# Designing an antibody against aspartate 1-decarboxylase

How does an antibody grip a surface where charged and greasy side chains sit side by side? On this aspartate 1-decarboxylase from the TACK group, the site combines strands bearing arginine, lysine, tyrosine and leucine with an acidic stretch of helix. Burying a charge is costly without a partner, while nonpolar groups need a close fit.

All structures and changes in binding described here are computed predictions, not measurements.

The target sequence: MPIVLRAKIHGAVVTRKNLEYEGSLTLGEDLLEASGIWPYERVEVYNINNGARFSTYVIKGEPGAVELNGAAARLGEVGDRLIIAAYECVSAPIKPRIVLVRDNKPYKVL

The starting antibody Fv: VH: EVKLEESGGGLVQPGGSMKLSCVASGFTDHNADINWVRQSPEKGLEWVAEIFTFSRTVVTYYAESVKGRFTISSDKSKRSVYLQMNNLRAEDTGIYFCSLFVGYFDYWGQGTLVTVSS VL: QAVVTQESALTTSPGETVTLTCRSSTGAVTDEGLINWVQEKPDHLFTGLIGGMFERLPGVPARFSGSLIGDKAALTITGAQTDDEAIYFCALFSESDYVFGGGTKLTVL

Predicted complex (target, then binder):
């Protein structure tokens, strides 16, 4: 069965790097709510600034938080813009939920 | 049937203030993304401001050209969105539309003319 | 700030296929440019046509389609009709804002 894009957050800006933490991506709860991505869900992260691509899981943070934790902290810098994508294995086509970001808050939901 | 109606436009001198209103009807979703977009002969269409309500959260955004001068707000009981425009400049002259974004700029009002001239 | 450029005017005939384009000053338009197409008819009657993932809005005729052609966004009208005479705007999501193009006046003779 195909694995298709389920949700995407476009343009989140890294606010902090936490090398000492467990490997994860902290995202503000408002971005999780708008995108439908769950805490501990596996996501693919694409760094627009440096081209890095990696997988991790999401943990919930305060609105405005976008944090690279553990090994992920080596894959970006504060101020880098990210695309965060969640995928799903499906038996029929779905319409992905796309969240455009401004100031690390939801700007538009497609 | 979604309908949007703008009002409050008129003639104003540079440096003046004006408040626009957008009344939305036929819209029952508690999540709403209302935008102000203006049209002028010189610049065409220009996105101006947004108020996005989802769940218990309200977020506002502004184009750089109006930030600090314009304030968008809403009154849910009146199904209304407002654009307070201060320190108006000649460049702010245009027809102001409110538009409901539902994944695209689908529903538009008929516009209200704002003329900034001495 | 990104500048979005469209043809100022195009002329076509009923039944013909016409393509309008939309270019960004910041580089090639990609599917991540999240393109919108909007139609303006007299007097200032705006309606949406195509969403950012090339989806046709409810009620928009099937003759309207959105695509990428080379480094530009494109709106194609297959089998133009006289009531398609209008001004067509594209909007691109650029970094943190939607930016509108200058509009293309389509004449159908």
């Amino acid at each position: 069965m195909p694995i298709v894009l389920r949700a995407k957050i476009h343009g989140a800006v890294v606010t902090r790097k936490n090398l000492e933490y467990e490997g994860s991506l902290t995202l503000g709860e408002d971005l999780l709510e708008a995108s439908g991505i769950w805490p501990y869900e596996r996501v693919e992260v694409y760094n627009i600034n440096n081209g890095a691509r990696f997988s991790t899981y999401v943990i919930k943070g305060e609105p405005g938080a976008v944090e690279l934790n553990g090994a992920a902290a080596r894959l970006g810098e504060v101020g880098d813009r990210l695309i965060i994508a969640a995928y799903e294995c499906v038996s029929a086509p779905i319409k992905p939920r796309i969240v455009l970001v401004r100031d690390n808050k939801p700007y538009k939901v497609l | 049937e979604v309908k949007l109606e703008e009002s409050g436009g008129g003639l104003v001198q540079p440096g003046g203030s004006m408040k626009l209103s957008c009344v939305a009807s036929g819209f029952t979703d508690h999540n709403a993304d209302i935008n102000w977009v203006r049209q002028s002969p010189e610049k065409g269409l220009e996105w101006v401001a947004e108020i996005f309500t989802f769940s218990r959260t309200v977020v506002t955004y502004y184009a750089e050209s109006v930030k600090g001068r314009f304030t968008i707000s809403s009154d849910k009981s009146k199904r209304s969105v407002y654009l307070q425009m201060n320190n108006l400049r000649a460049e702010d002259t245009g027809i102001y539309f409110c538009s409901l974004f539902v994944g695209y700029f689908d529903y538009w009002g008929q516009g209200t003319l704002v003329t900034v001239s001495s | 700030q990104a500048v979005v450029t469209q043809e100022s005017a195009l002329t076509t005939s009923p039944g013909e296929t016409v393509t309008l384009t939309c270019r960004s000053s910041t580089g090639a338009v990609t599917d991540e440019g999240l393109i919108n197409w909007v139609q303006e008819k007299p007097d200032h009657l705006f309606t949406g046509l195509i969403g950012g993932m090339f989806e046709r809005l409810p009620g928009v005729p099937a003759r309207f389609s959105g695509s990428l052609i080379g480094d530009k966004a494109a709106l194609t009208i297959t089998g133009a009709q006289t009531d398609d005479e209008a001004i067509y705007f594209c909007a691109l999501f650029s970094e943190s804002d939607y930016v509108f193009g200058g509009g293309t006046k389509l004449t159908v003779l």

Numbering runs sequentially along each chain, and binder residues are marked VH or VL. Each variant is built on and compared with the parent, the best design so far. Only improvements are carried forward.

## VH D33N

Problem: VH D33, in CDR-H1, forms a salt bridge with target K108. Is the D33N variant predicted to lose or gain affinity?

Solution: It is predicted to lose affinity, and no reliable pose emerges. Asparagine keeps the size but drops the charge, which suggests that K108 needs an acidic partner here.

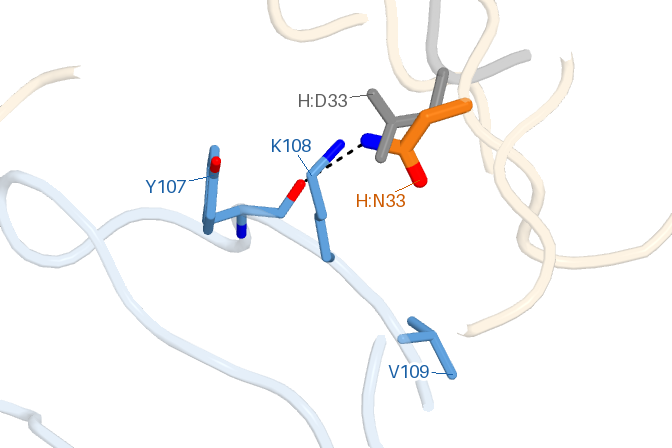
VH D33N near target Y107, K108 and V109, with the old side chain gray, the new one orange and the target's residues blue. These views use one predicted model apiece and draw its polar contacts as dashes; the description keeps to bonds found in a majority of the models.

## VL E32K

Problem: VL E32, in CDR-L1, has no consistent contact with the target. Which is predicted to bind more strongly, E32K or the parent?

Solution: The parent is, and the variant's placement is uncertain. No lost contact explains this, though added positive charge may be unwelcome near the target's basic residues.

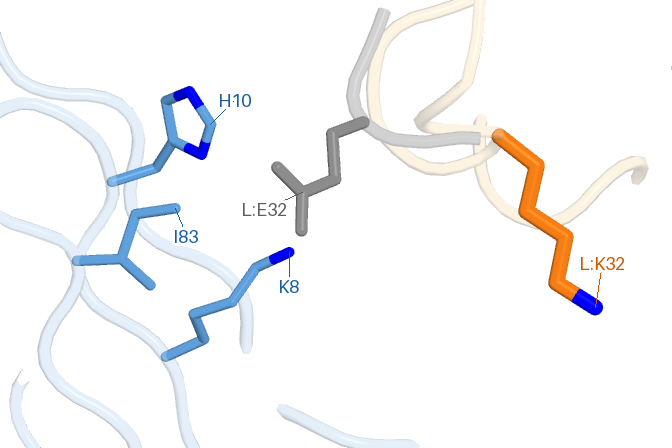
VL E32K laid onto the parent's pose, near target K8, H10 and I83.

## VH E50Y

Problem: VH E50, in CDR-H2, rests against target Y107 and forms a salt bridge with K108. Could E50Y boost predicted binding?

Solution: No, it likely reduces binding, and the model cannot place the variant with confidence. Tyrosine removes another acid from K108 and may also crowd the site.

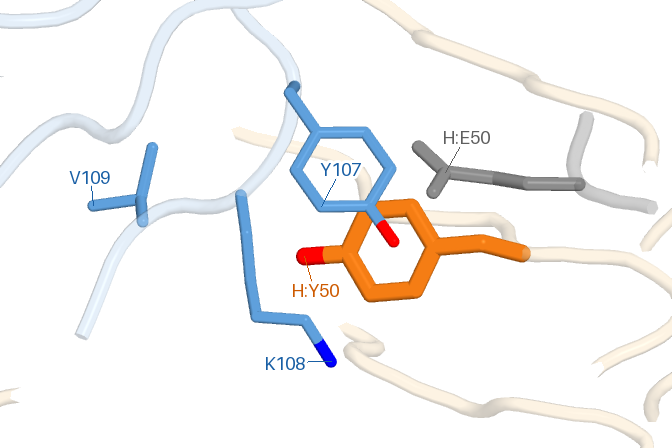
VH E50Y near target Y107, K108 and V109.

## VH F54Y and VL F93T/S96G

Problem: VH F54, in CDR-H2, touches target P106. In CDR-L3, VL F93 lies against target H10, L100 and Y107, and VL S96 against target R102. Can VH F54Y with VL F93T/S96G be regarded as beneficial?

Solution: No, the set is predicted to be detrimental and yields no trustworthy pose. Losing the ring at VL 93 is a plausible cause, but the changes cannot be separated.

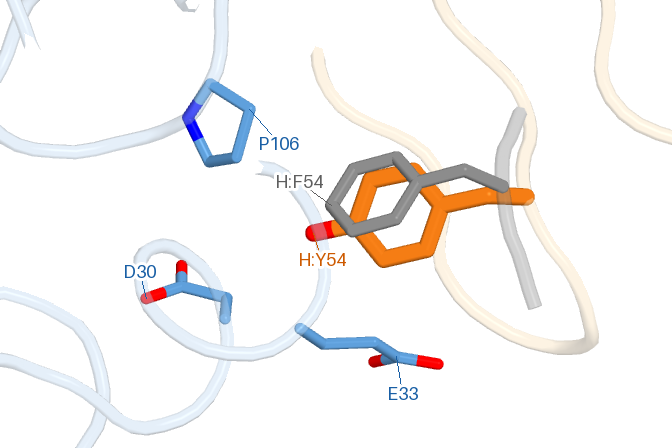
VH F54Y laid onto the parent's pose, near target D30, E33 and P106.

## VL Y98H

Problem: VL Y98, in CDR-L3, contacts target L100 and K108. Is Y98H modelled as a better, worse or equivalent binder?

Solution: It is modelled as worse, with no dependable pose. Histidine may give up some of tyrosine's packing without offering a compensating interaction.

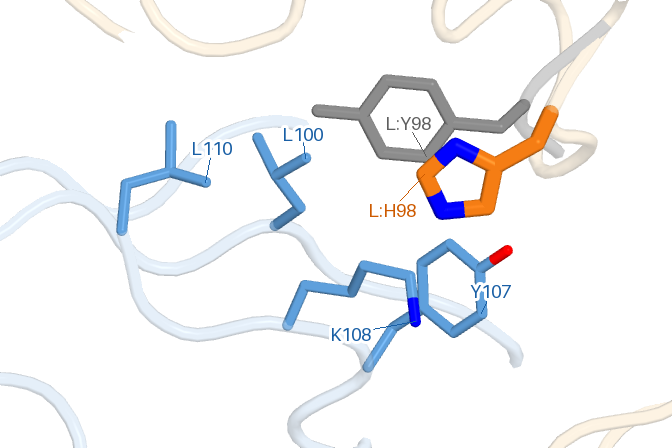
VL Y98H laid onto the parent's pose, near target L100, Y107, K108 and L110.

## VH F101D

Problem: VH F101, in CDR-H3, lies against target K108 and L110. How does F101D alter the predicted interaction?

Solution: The predicted interaction is diminished, and the pose becomes uncertain. Although K108 is positive, this position probably serves to cover its hydrocarbon stem and the nearby leucine, which aspartate does poorly.

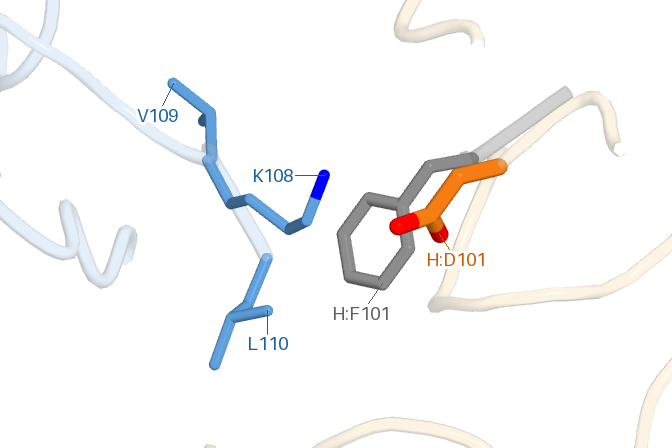
VH F101D laid onto the parent's pose, near target K108, V109 and L110.

## VL Y98D

Problem: VL Y98 still sits against target L100 and K108. Is Y98D expected to lose or gain affinity?

Solution: It gains a great deal of predicted affinity and becomes the parent. VL D98 forms a salt bridge with target R102 and both touches and hydrogen-bonds to Y107. Pairing a carboxylate with that arginine probably drives the gain.

The interface also shifts. VH F54 reaches target A34, VH T57 hydrogen-bonds to target E33, and VH Y104 meets target L110. VH W47 leaves target R102 and Y107, and VH Y62 loses its backbone hydrogen bond to R102.

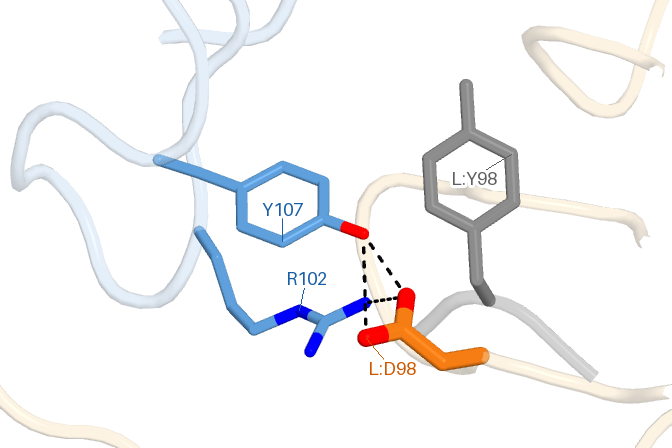
VL Y98D near target R102 and Y107, with the old binder laid onto the new pose.

## VH R56K and VL F93Y/S96K

Problem: VH R56, in CDR-H2, grazes target E33. VL F93 now lies against target Y107 and K108, and VL S96 just brushes target R102. Which ranks higher in predicted binding, VH R56K with VL F93Y/S96K or the parent?

Solution: The variant appears stronger and becomes the parent. VH K56 settles against target E33 and makes a backbone hydrogen bond to it, while both VL positions keep their previous contacts. The closer hold on the helix may help, but no single change can take the credit.

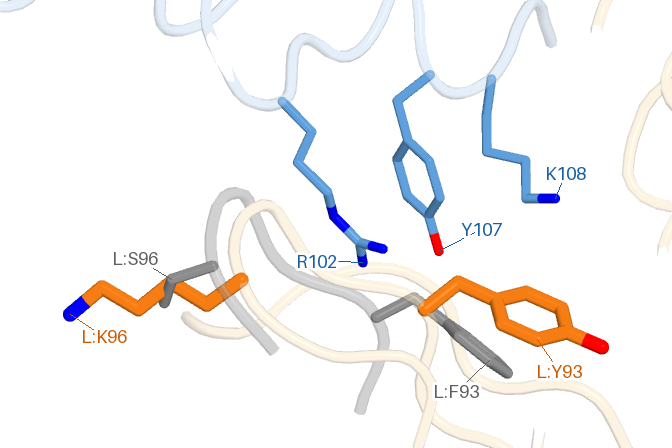
VL F93Y/S96K near target R102, Y107 and K108.

## VH F54L

Problem: VH F54 now touches target E33, A34 and P106. Could F54L boost predicted binding?

Solution: No, binding likely stays level, so the parent stands. Leucine keeps E33 and A34 and trades P106 for D30, while VH T57 loses its contact with that aspartate. A nonpolar side chain seems sufficient here, even without a ring.

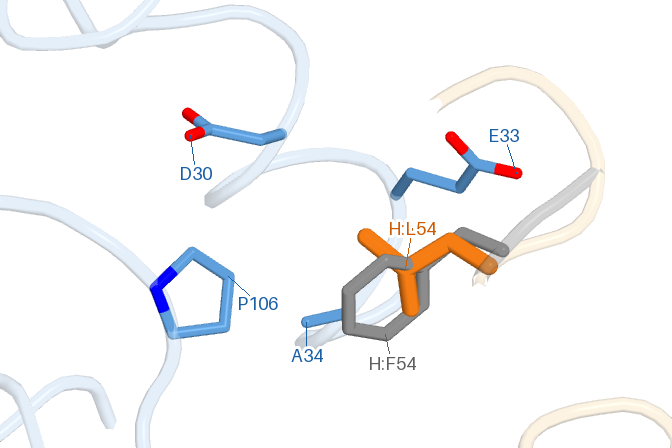
VH F54L near target D30, E33, A34 and P106.

## VL E95P

Problem: VL E95, in CDR-L3, forms a salt bridge with target R81 and a backbone hydrogen bond to target R102. Can E95P be regarded as beneficial?

Solution: No, it is predicted to be inconsequential and is not kept. Proline retains the backbone bond and loses the salt bridge, so the pairing with R81 may contribute little.

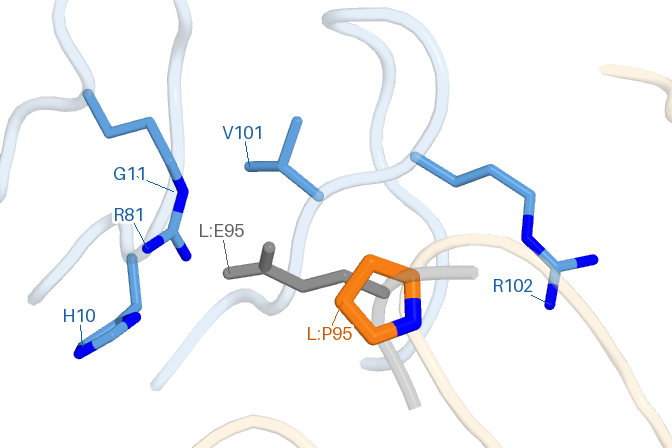
VL E95P near target H10, G11, R81, V101 and R102.

## VH F101I

Problem: VH F101 continues to cover target K108 and L110. Is F101I modelled as a better, worse or equivalent binder?

Solution: It is modelled as a much worse binder. Isoleucine touches K108 but misses L110. VH F52 also loses target Y107 and K108, and VH T57 loses its backbone hydrogen bond to target E33. Since aspartate fared poorly too, the position seems to need phenylalanine's reach and flat face as well as its nonpolar character.

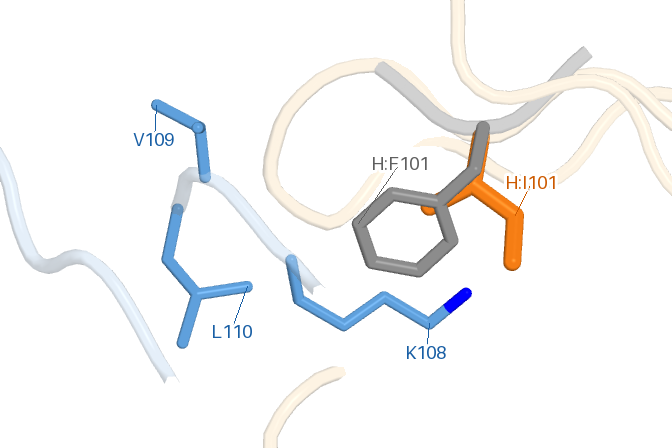
VH F101I near target K108, V109 and L110.

## VH Y104R

Problem: VH Y104, in CDR-H3, rests on target L110. How does Y104R alter the predicted interaction?

Solution: Predicted binding is essentially unaltered, and the parent stays. Arginine still touches L110, though VH F52 loses target Y107. Its long stem can probably stand in for the ring.

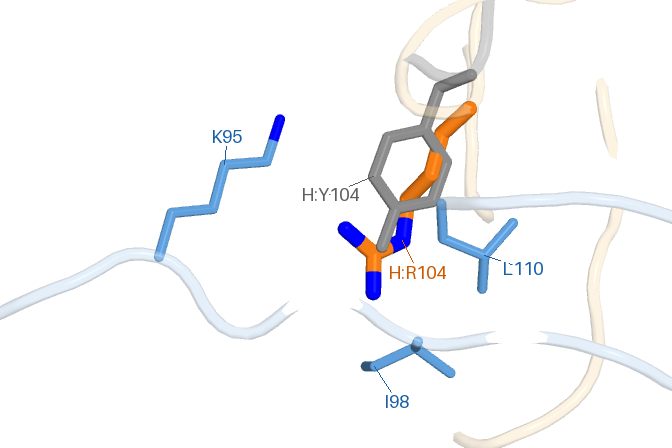
VH Y104R near target K95, I98 and L110.

## VL D98Y

Problem: VL D98 pairs with target R102 and touches and hydrogen-bonds to Y107. Is D98Y, which restores the starting residue, predicted to lose or gain affinity?

Solution: The predicted loss is large, and no reliable pose remains. The changes adopted since evidently cannot make up for the missing aspartate.

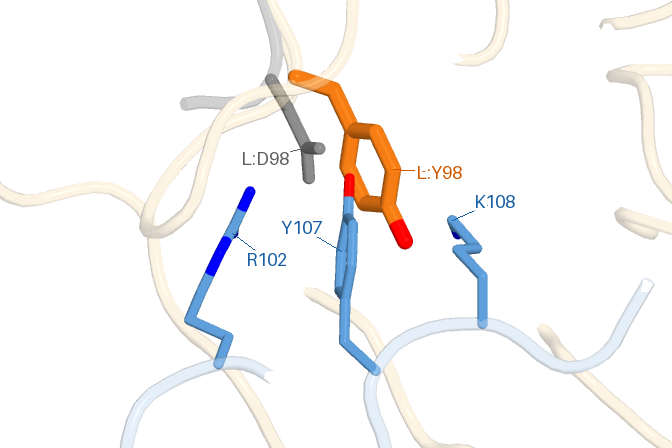
VL D98Y laid onto the parent's pose, near target R102, Y107 and K108.

## VH D33F/E50R/Y104E and VL D97T

Problem: VH D33 and E50 form salt bridges with target K108, and VH E50 also touches target Y107. VH Y104 contacts target L110, and VL D97, in CDR-L3, makes a backbone hydrogen bond to target R102. Which should bind more strongly, VH D33F/E50R/Y104E with VL D97T or the parent?

Solution: The parent is predicted to bind far more strongly, and the variant cannot be placed reliably. Removing both acids from K108 and putting an arginine beside it is a likely cause, consistent with VH D33N and E50Y, although the other changes may contribute.

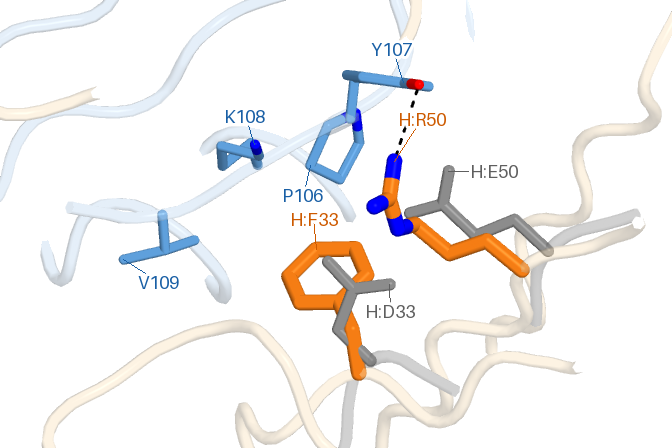
VH D33F/E50R near target P106, Y107, K108 and V109.

## VH S55N

Problem: VH S55, in CDR-H2, hydrogen-bonds to target E33 through both backbone and side chain. Could S55N boost predicted binding?

Solution: Yes, it likely boosts binding, and it becomes the parent. Asparagine rests against E33 without those hydrogen bonds, and VH Y61 loses its packing against target K105. These contacts do not explain the gain.

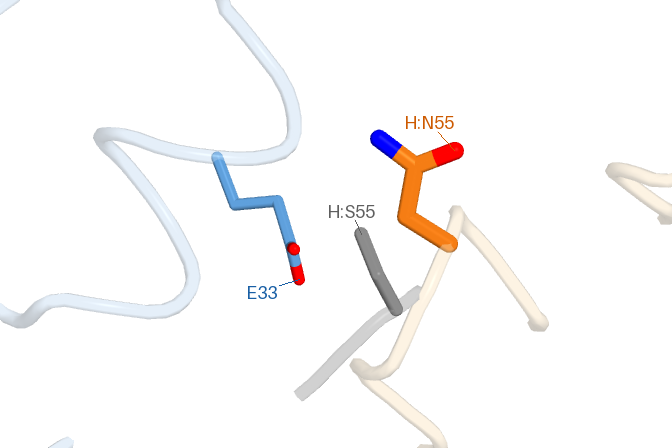
VH S55N near target E33.

## VH F52L/F54L/N55K/T57H

Problem: In CDR-H2, VH F52 contacts target P106, Y107, K108 and V109, and VH F54 contacts target E33, A34, R97 and V109. VH N55 touches target E33, while VH T57 hydrogen-bonds to it and touches target D30. Can F52L/F54L/N55K/T57H be regarded as beneficial?

Solution: Yes, the set is predicted to be beneficial and becomes the parent. VH L52 keeps only target P106, and VH L54 keeps target E33 and A34. VH K55 makes a backbone hydrogen bond to E33, and VH H57 adds target E29 to threonine's contacts. The VH E50 salt bridge with target K108, absent in the preceding parent, returns, as does VH Y61's packing against target K105.

The loop may now suit the acidic helix better. F54L alone was neutral earlier, and the other changes are not tested singly.

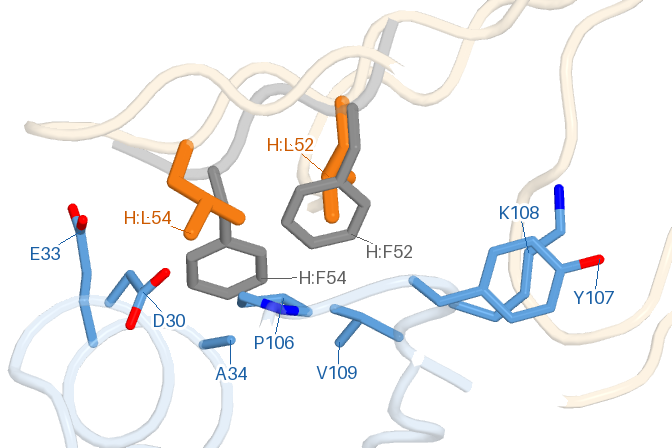
VH F52L/F54L near target D30, E33, A34, P106, Y107, K108 and V109.

## VL D98L

Problem: VL D98 retains its salt bridge with target R102 and its packing and hydrogen bond with Y107. Is D98L modelled as a better, worse or equivalent binder?

Solution: It is modelled as far worse. Leucine makes only a backbone hydrogen bond to Y107. VL S94 and E95 lose their backbone bonds to target R102, and VH Y104 leaves target L110. New links from VL D97 to target R102 and from VH N35 to target K108 do not compensate. Alongside the histidine and tyrosine results, this suggests that a well-placed negative charge matters more here than bulk.

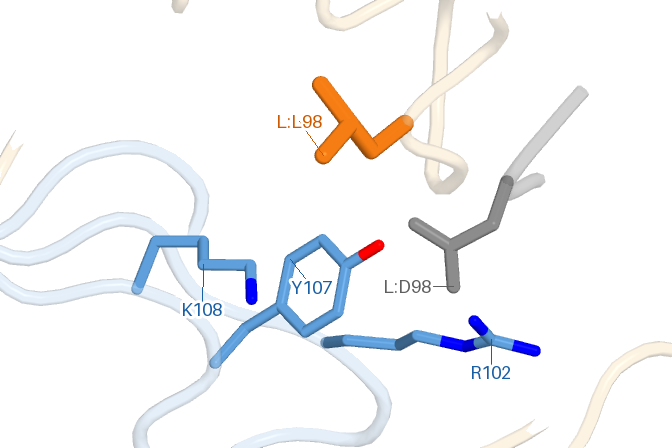
VL D98L near target R102, Y107 and K108.

## The final design

The best design carries VH F52L/F54L/S55K/R56K/T57H and VL F93Y/S96K/Y98D. It is predicted to bind far better than the start, with a confidently modelled interface.

Its sequence: VH: EVKLEESGGGLVQPGGSMKLSCVASGFTDHNADINWVRQSPEKGLEWVAEILTLKKHVVTYYAESVKGRFTISSDKSKRSVYLQMNNLRAEDTGIYFCSLFVGYFDYWGQGTLVTVSS VL: QAVVTQESALTTSPGETVTLTCRSSTGAVTDEGLINWVQEKPDHLFTGLIGGMFERLPGVPARFSGSLIGDKAALTITGAQTDDEAIYFCALYSEKDDVFGGGTKLTVL

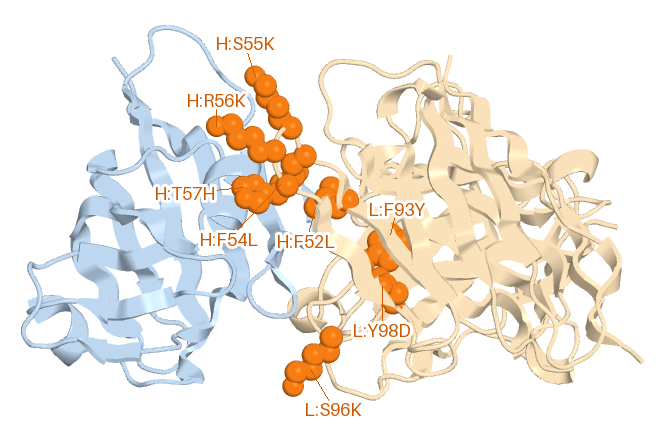
The final complex, with the target pale blue, the binder pale orange and side chains that differ from the start as orange spheres.

## What this target wants

The predictions favor acidic partners for two basic target residues. Target R102 pairs with aspartate at VL 98 and takes backbone hydrogen bonds from VL S94, E95 and D97. Target K108 pairs with VH D33 and E50.

Around these charges, they favor aromatic packing, above all phenylalanine at VH 101 across target K108 and L110. VL Y93 and framework VH Y61 also lie against target Y107, though neither is tested alone. At the acidic helix, the preferred CDR-H2 combines leucines at VH 52 and 54 with lysines at 55 and 56 and histidine at 57, with hydrogen bonds centred on target E33.

VH 54, VH 104 and VL 95 each tolerate the single change tried there. The predictions argue against removing the acids at VH 33, VH 50 or VL 98, shrinking the side chain at VH 101, or reversing the charge at VL 32.